The target was a DUF2845 domain-containing protein from an unclassified Acinetobacter.

Target sequence: MKYLIFGVILAFCTTAYAANDSRSVRSPDGVIVILGDSRQKVLDAFRRDRPISVNNYFLDDGRVYGRATDYVYQVDNSNYTITVLRERVYRISWERR

Starting minibinder: NSSAYRYSENELSSLYEIARRRRGKLKGRKKATYAEVKNLLRELGIEVIEEEESEDSLFDILFNAAYLMRKKGVSEEEIERILKEIVEKLENQ

Modelled complex:
């Protein structure tokens, strides 16, 4: 009984907010990308930077749903994930390398 | 938080194929047909969502409707039947 409850708590903890949210990111070229910016603004801001990964998927987070892309870039000592949902920046998060 | 899901293209491929087949029946139709599709979906209680800057907003409407129906537990056979009825009401205009 105790171990089942403990295991459930750990599973919920692993789904809760492992990355830091931000409203903006400054690209290495000095261009600032913010929530609501277009996909093209992201690509232009990072045109001299290869993303670590690009993932296309269908997002459903309970509030919004649609086609999404995660662009992961290294900025300084962090990996920034820029989530583009329906062609607009929906979320910017980062995690120190 | 059980409501946060990310689906690969393979996980939704059957819904994509359903939407593509039904969209194909409306090839060459005018924008007024799009409004009629949206209204019929709304009468069924299905939220209508369009992608911004989409090249084919009718496809997106049908695909998102199929997704919502599957999320509510409608079988893929029933999803295609429902979309087929909507499309057939608008064919031959």
């Amino acid at each position: 009984m105790k171990y089942l409850i403990f295991g459930v708590i750990l599973a919920f903890c692993t789904t809760a907010y492992a990355a830091n949210d931000s409203r903006s990111v400054r690209s290495p070229d000095g261009v600032i990308v913010i929530l609501g910016d277009s996909r093209q603004k992201v690509l232009d801001a990072f045109r001299r930077d290869r993303p670590i990964s690009v993932n296309n998927y269908f997002l459903d987070d309970g509030r919004v749903y649609g086609r999404a892309t995660d662009y992961v870039y290294q900025v300084d000592n962090s990996n920034y994930t820029i989530t583009v949902l329906r062609e607009r920046v929906y979320r910017i998060s980062w995690e120190r390398r | 938080n059980s409501s946060a899901y990310r689906y690969s293209e393979n996980e939704l491929s059957s819904l994509y194929e359903i939407a593509r087949r039904r969209r194909g029946k409306l090839k060459g139709r005018k924008k007024a047909t799009y409004a009629e599709v949206k209204n019929l979906l709304r009468e069924l209680g299905i939220e209508v969502i369009e992608e911004e800057e989409s090249e084919d907003s009718l496809f997106d409407i049908l695909f998102n409707a199929a997704y919502l129906m599957r999320k509510k537990g409608v079988s893929e056979e029933e999803i295609e039947r429902i979309l087929k009825e909507i499309v057939e009401k608008l064919e031959n205009q």

Every structure and binding effect described here was predicted by computation, not measured.

## Round 1

R6D+Y7Q changed the first strand of the starting binder, which had no reliable docked position and thus no assignable contacts. With these changes, binding was predicted to be poorer. The variant also lacked a reliable position, so contacts offered no explanation. The starting design remained the reference.

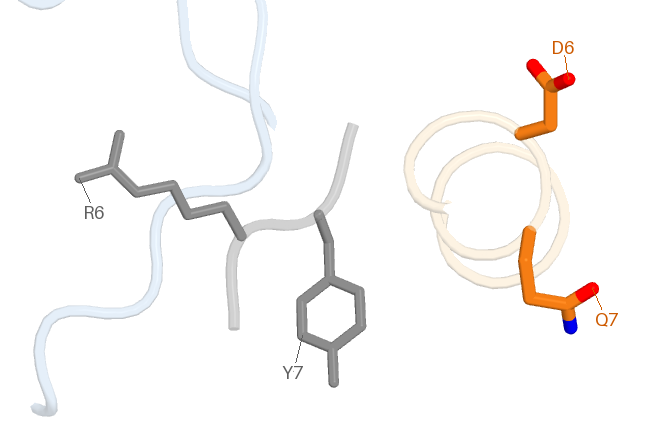
R6D+Y7Q, with the old binder laid onto the new pose, old side chains gray and new ones orange; target residues, blue in close-ups, are too distant to draw. Each close-up shows one of several predicted models, with close polar atoms joined by dashes; the description keeps to bonds found in a majority of the models.

## Round 2

D56E+F63L altered a loop and helix 3, again with no old contacts to compare. The variant was thought to be far better able to bind, and became the reference. A credible complex appeared: L63 packed against target F58 and R67, while E56 grazed target R67. Leucine may have fitted where a rigid ring could not, but neither change was tested alone.

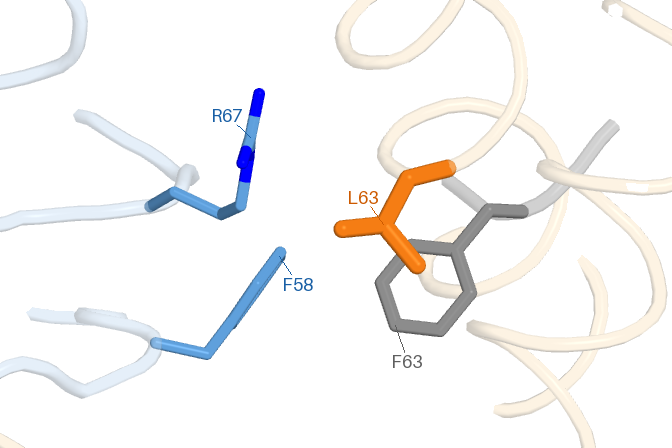
F63L with target F58 and R67.

## Round 3

A4I+I49P changed two loop residues: A4 rested against target D61, and I49 against target R86. Our calculations indicated that the pair strongly disfavored complex formation. No dependable pose remained. Added bulk or proline's backbone constraint might have interfered, but this round could not separate them.

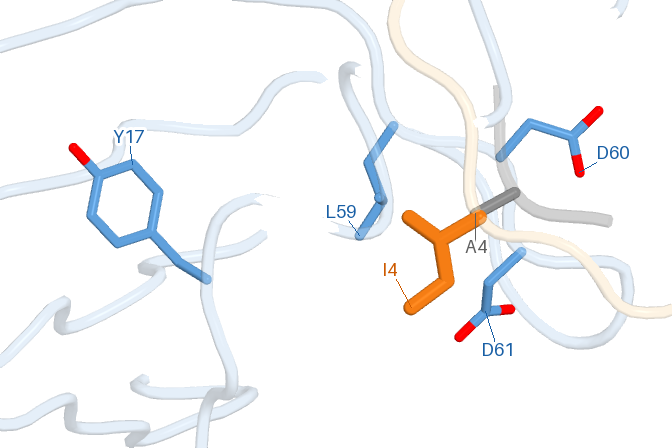
A4I with target Y17, L59, D60 and D61.

## Round 4

Y5K+I49P paired the same proline with a change in strand 1, where Y5 made a backbone-to-backbone hydrogen bond with target D60. Predicted affinity was higher, and this variant became the reference.

K5 kept the backbone bond, and P49 only brushed target Y65. Binder E56 gained a salt bridge with target R86, while binder D60 lost its packing on that arginine and binder N64 lost a hydrogen bond to target Y65's backbone. The new charge pair may have helped, though neither change could be credited alone. Proline at 49 was evidently acceptable in this setting.

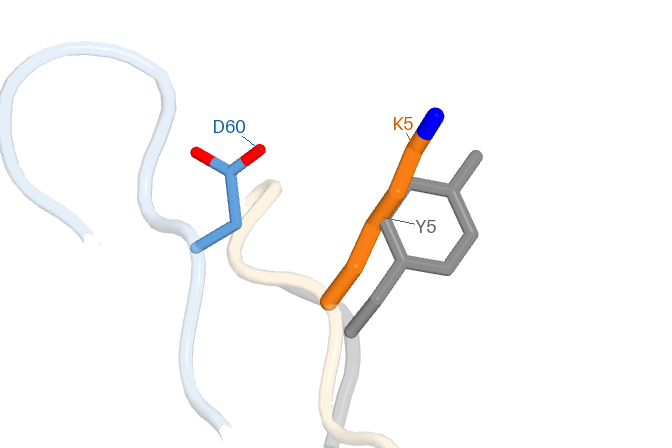
Y5K with target D60.

## Round 5

Y7H+L12E replaced two residues, in strand 1 and helix 1, that packed against target F58; Y7 also bonded to its backbone. The pair was classed as strongly affinity-reducing in the model. Docking became uncertain, probably because polar or charged groups made poor partners for the phenylalanine ring.

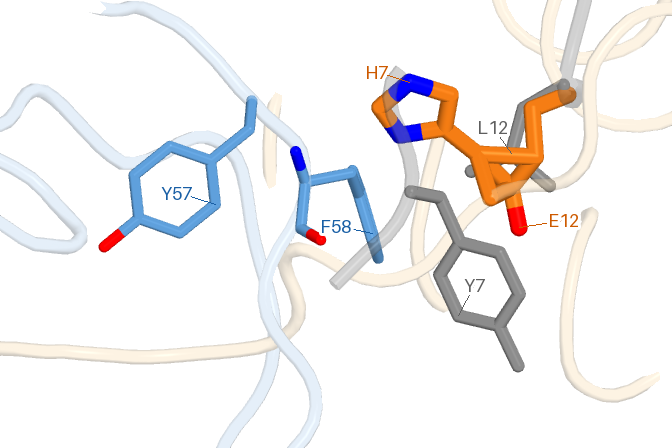
Y7H+L12E laid onto the earlier pose, with target Y57 and F58.

## Round 6

A4I+S54T changed two loop residues: A4, against target D61, and S54, which skimmed target R86. Binding was predicted to be comparable, and the reference stood. I4 still packed on target D61, T54 made no lasting contact, and binder R6 lost its salt bridge with target D70. The larger side chains seemed to add little.

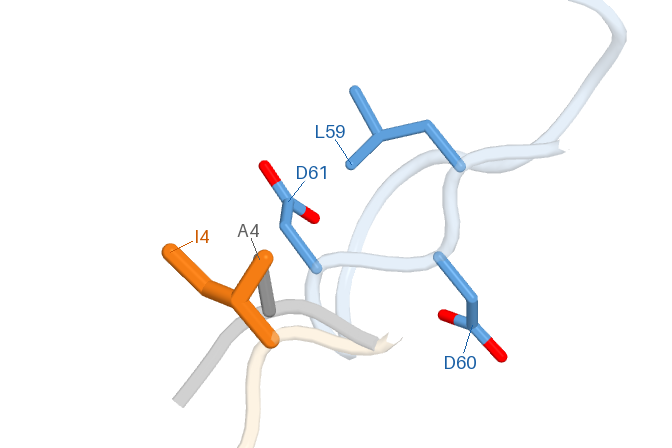
A4I with target L59, D60 and D61.

## Round 7

A4I+E52P again replaced the alanine beside target D61, along with a loop glutamate that had no steady target contact. The variant was thought to be about as able to bind as the reference, and was not kept. I4 packed on target D61, and P52 remained uninvolved. Both changes from round 3 had now been tolerated separately, suggesting that their earlier effect depended on their combination or the surrounding sequence.

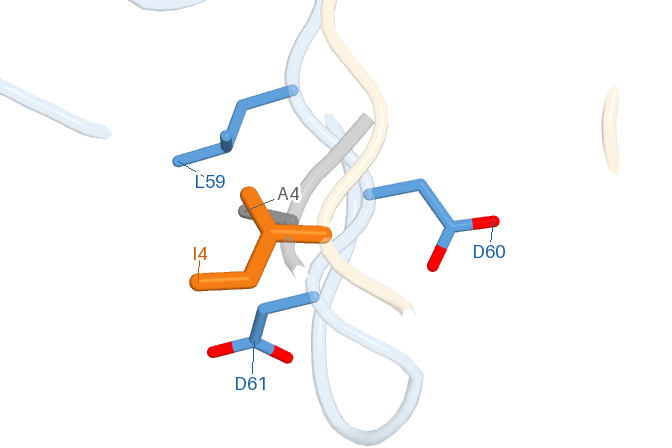
A4I near target L59, D60 and D61.

## Round 8

Y34Q+Y67K removed two tyrosines. Y34, in helix 2, hydrogen-bonded to target R86. Y67, in helix 3, packed on target F58, D60 and Y65 and hydrogen-bonded to that aspartate. Calculations indicated that the pair heavily disfavored the complex. No trustworthy pose survived. Lysine could in principle pair with aspartate, but probably could not replace a ring spanning three residues; losing Y34 may also have mattered.

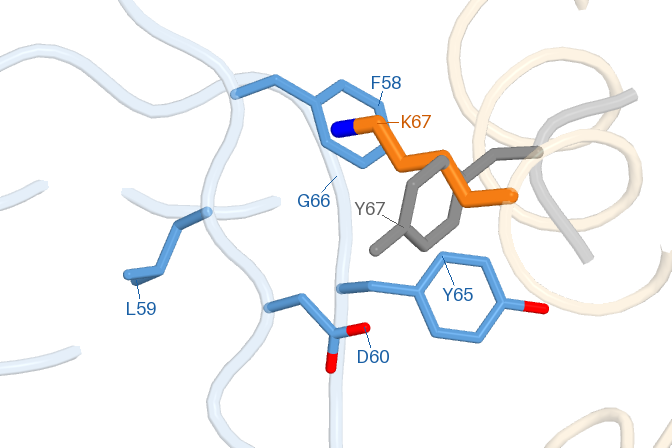
Y67K laid onto the earlier pose, with target F58, L59, D60, Y65 and G66.

## Round 9

R6A+L68I changed strand 1 and helix 3. R6 packed on and hydrogen-bonded to target Y57 and formed a salt bridge with target D70, despite lying near the like-charged target R91. L68 packed on target Y65. Expected affinity was much lower, and the binder had no settled placement. Alanine lacked arginine's reach and charge, while beta-branched isoleucine may have suited the helix less well.

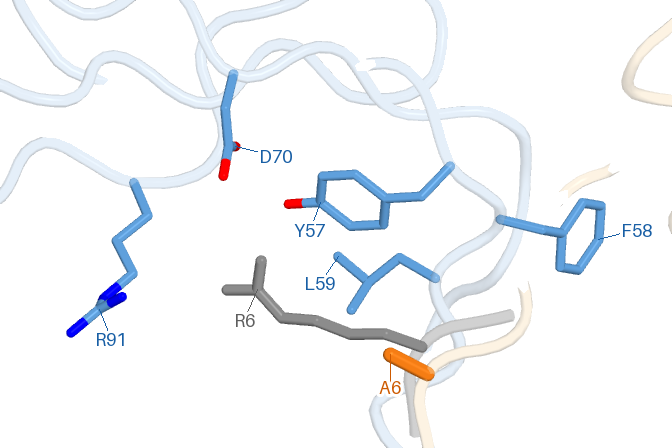
R6A laid onto the earlier pose, with target Y57, F58, L59, D70 and R91.

## Round 10

Y16Q+E51N replaced a helix 1 tyrosine lying against target R67 and a loop glutamate salt-bridged to target R86. The prediction marked the pair as affinity-reducing. Neither new residue held a steady contact. Arginines often favor aromatic rings and carboxylates, and neutral amides were probably weak substitutes.

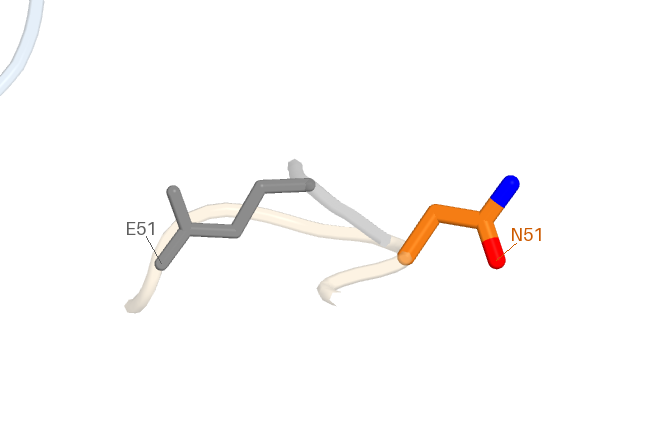
E51N, with the old binder laid onto the new pose and no target residue near enough to draw.

## Round 11

L12A+E51M changed the leucine against target F58 and the glutamate paired with target R86. Binding was predicted to be far poorer, with no reliable docking. Alanine probably left the phenylalanine less covered, and methionine could not supply the negative charge.

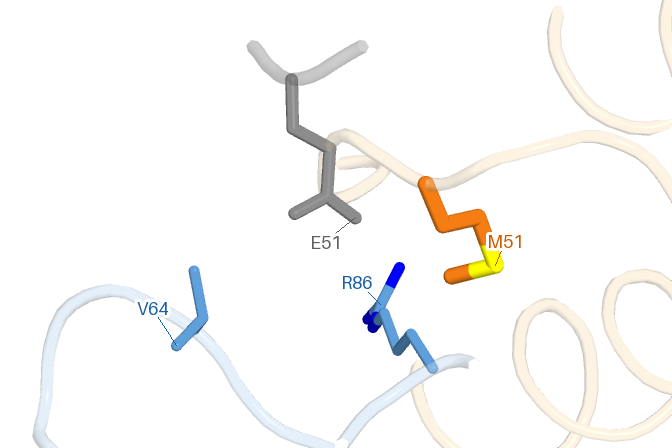
E51M laid onto the earlier pose, with target V64 and R86.

## Round 12

L12K+L68R replaced the leucines that packed on target F58 and Y65, respectively. The variant was thought to be much less able to bind. Its position became uncertain, plausibly because charges now faced aromatic surfaces that had been covered by nonpolar side chains.

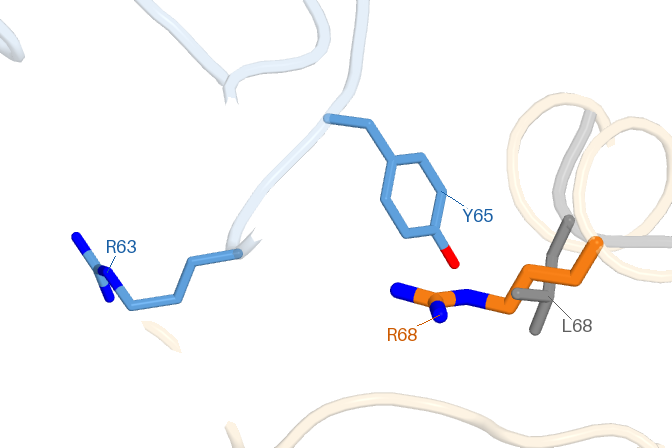
L68R laid onto the earlier pose, with target R63 and Y65.

## Round 13

R6K+L68Y revisited the arginine contacting target Y57 and D70 and the leucine on target Y65. Calculations indicated that the pair was roughly neutral toward complex formation, so the reference stayed.

K6 kept the packing and salt bridge, but lacked the hydrogen bond to target Y57 and the close approach to target R91. Y68 packed on target Y65, and binder N64 gained contact with target R86. A long cation at 6 and a ring at 68 apparently preserved what mattered.

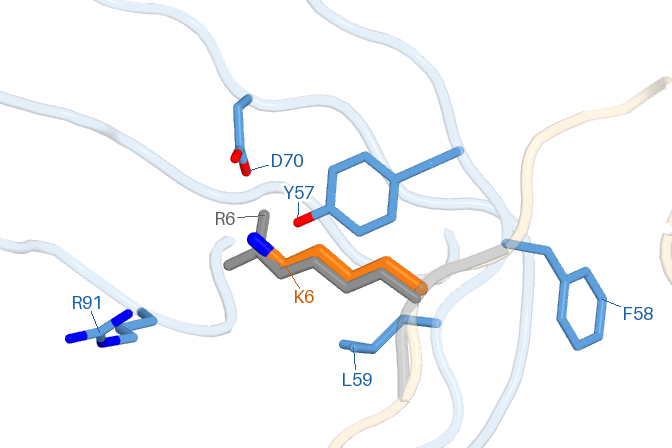
R6K with target Y57, F58, L59, D70 and R91.

## Round 14

Y67L+L68Y swapped neighbors in helix 3: Y67 touched target F58, D60 and Y65, and L68 touched target Y65. Modelled affinity was far lower, and no convincing pose remained. Since Y68 had been tolerated alongside K6, the likelier cause was losing the ring and hydroxyl at 67.

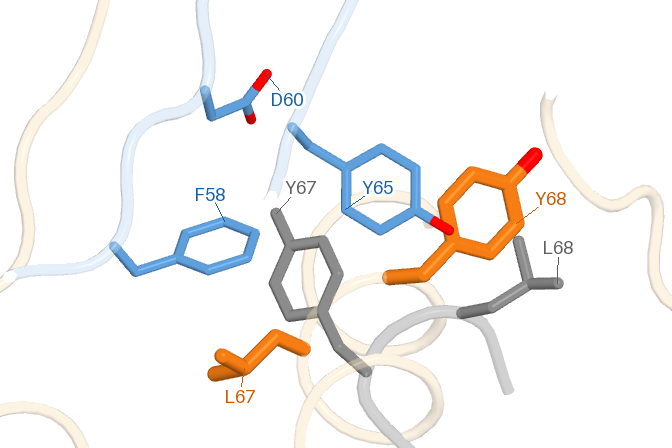
Y67L+L68Y with target F58, D60 and Y65.

## Round 15

K5L+E56F changed the strand residue backbone-bonded to target D60 and the loop residue that packed and formed a salt bridge with target R86. The pair was predicted to be strongly affinity-reducing. L5 kept the backbone bond and F56 still packed on target R86, but the salt bridge vanished, and binder Y67 lost contact with target Y65. Hydrophobic bulk apparently could not replace the charges.

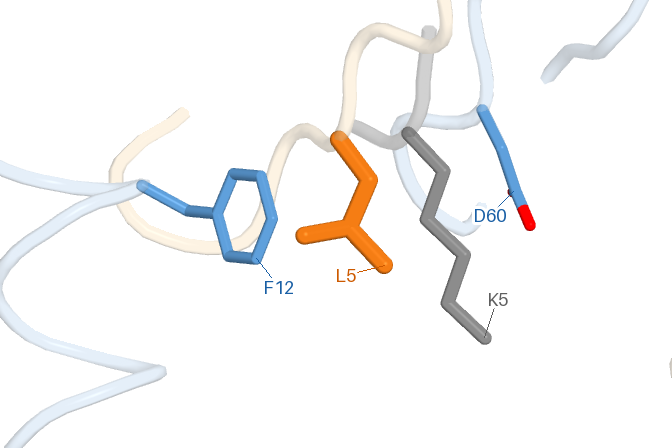
K5L with target F12 and D60.

## Round 16

Y7N+K71H replaced the strand tyrosine on target F58 and a helix 3 lysine salt-bridged to target D60. Binding was predicted to be far poorer, and docking became unreliable. Asparagine offered little packing surface, and histidine, shorter and mostly uncharged, was unlikely to sustain the salt bridge.

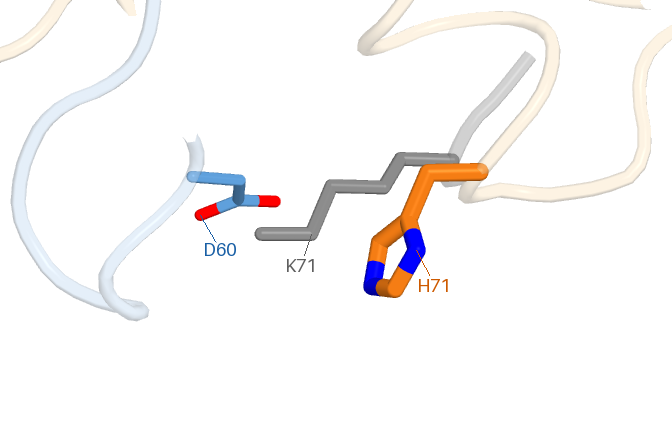
K71H laid onto the earlier pose, with target D60.

## The resulting design

The best design was the round 4 reference, carrying Y5K+I49P+D56E+F63L. It had a confidently modelled interface and was predicted to bind far better than the start.

Final sequence: NSSAKRYSENELSSLYEIARRRRGKLKGRKKATYAEVKNLLRELGIEVPEEEESEESLFDILLNAAYLMRKKGVSEEEIERILKEIVEKLENQ

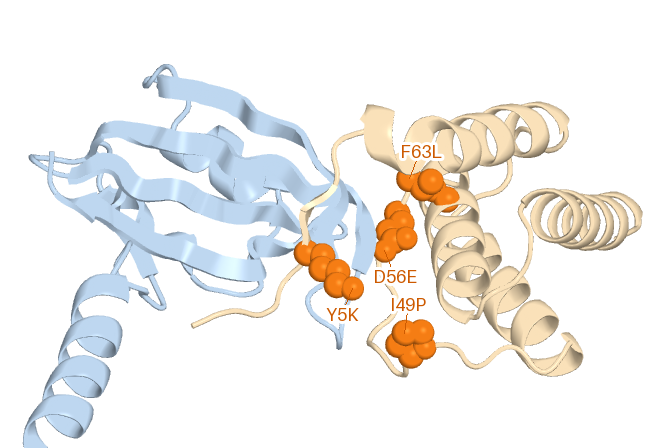
The final complex, with the target pale blue, the binder pale orange and side chains differing from the start as orange spheres.

The predictions favored a binder that paired its first strand with the target backbone through positions 5 and 7, and covered target F58 and Y65 with nonpolar surface. Binder Y7, L12, L63 and Y67 surrounded the first ring, while N64, Y67 and L68 met the second. Tyrosine at 67 also hydrogen-bonded to target D60; position 68 accepted leucine or tyrosine.

Around this patch, the predictions favored complementary charges: arginine or lysine at binder 6 for target D70, lysine at 71 for target D60, and glutamates at 51 and 56 for target R86, supported by binder Y34. Target R67 took a salt bridge from binder D60 and packing from binder Y16, F59 and L63. Binder loop positions 4, 52 and 54 appeared more forgiving.

Because changes came in pairs, these preferences remained inferences. The patterns to avoid were small or polar replacements at 7 and 12, loss of the tyrosine at 67, new charges against the aromatic patch, and neutral replacements for salt-bridging side chains.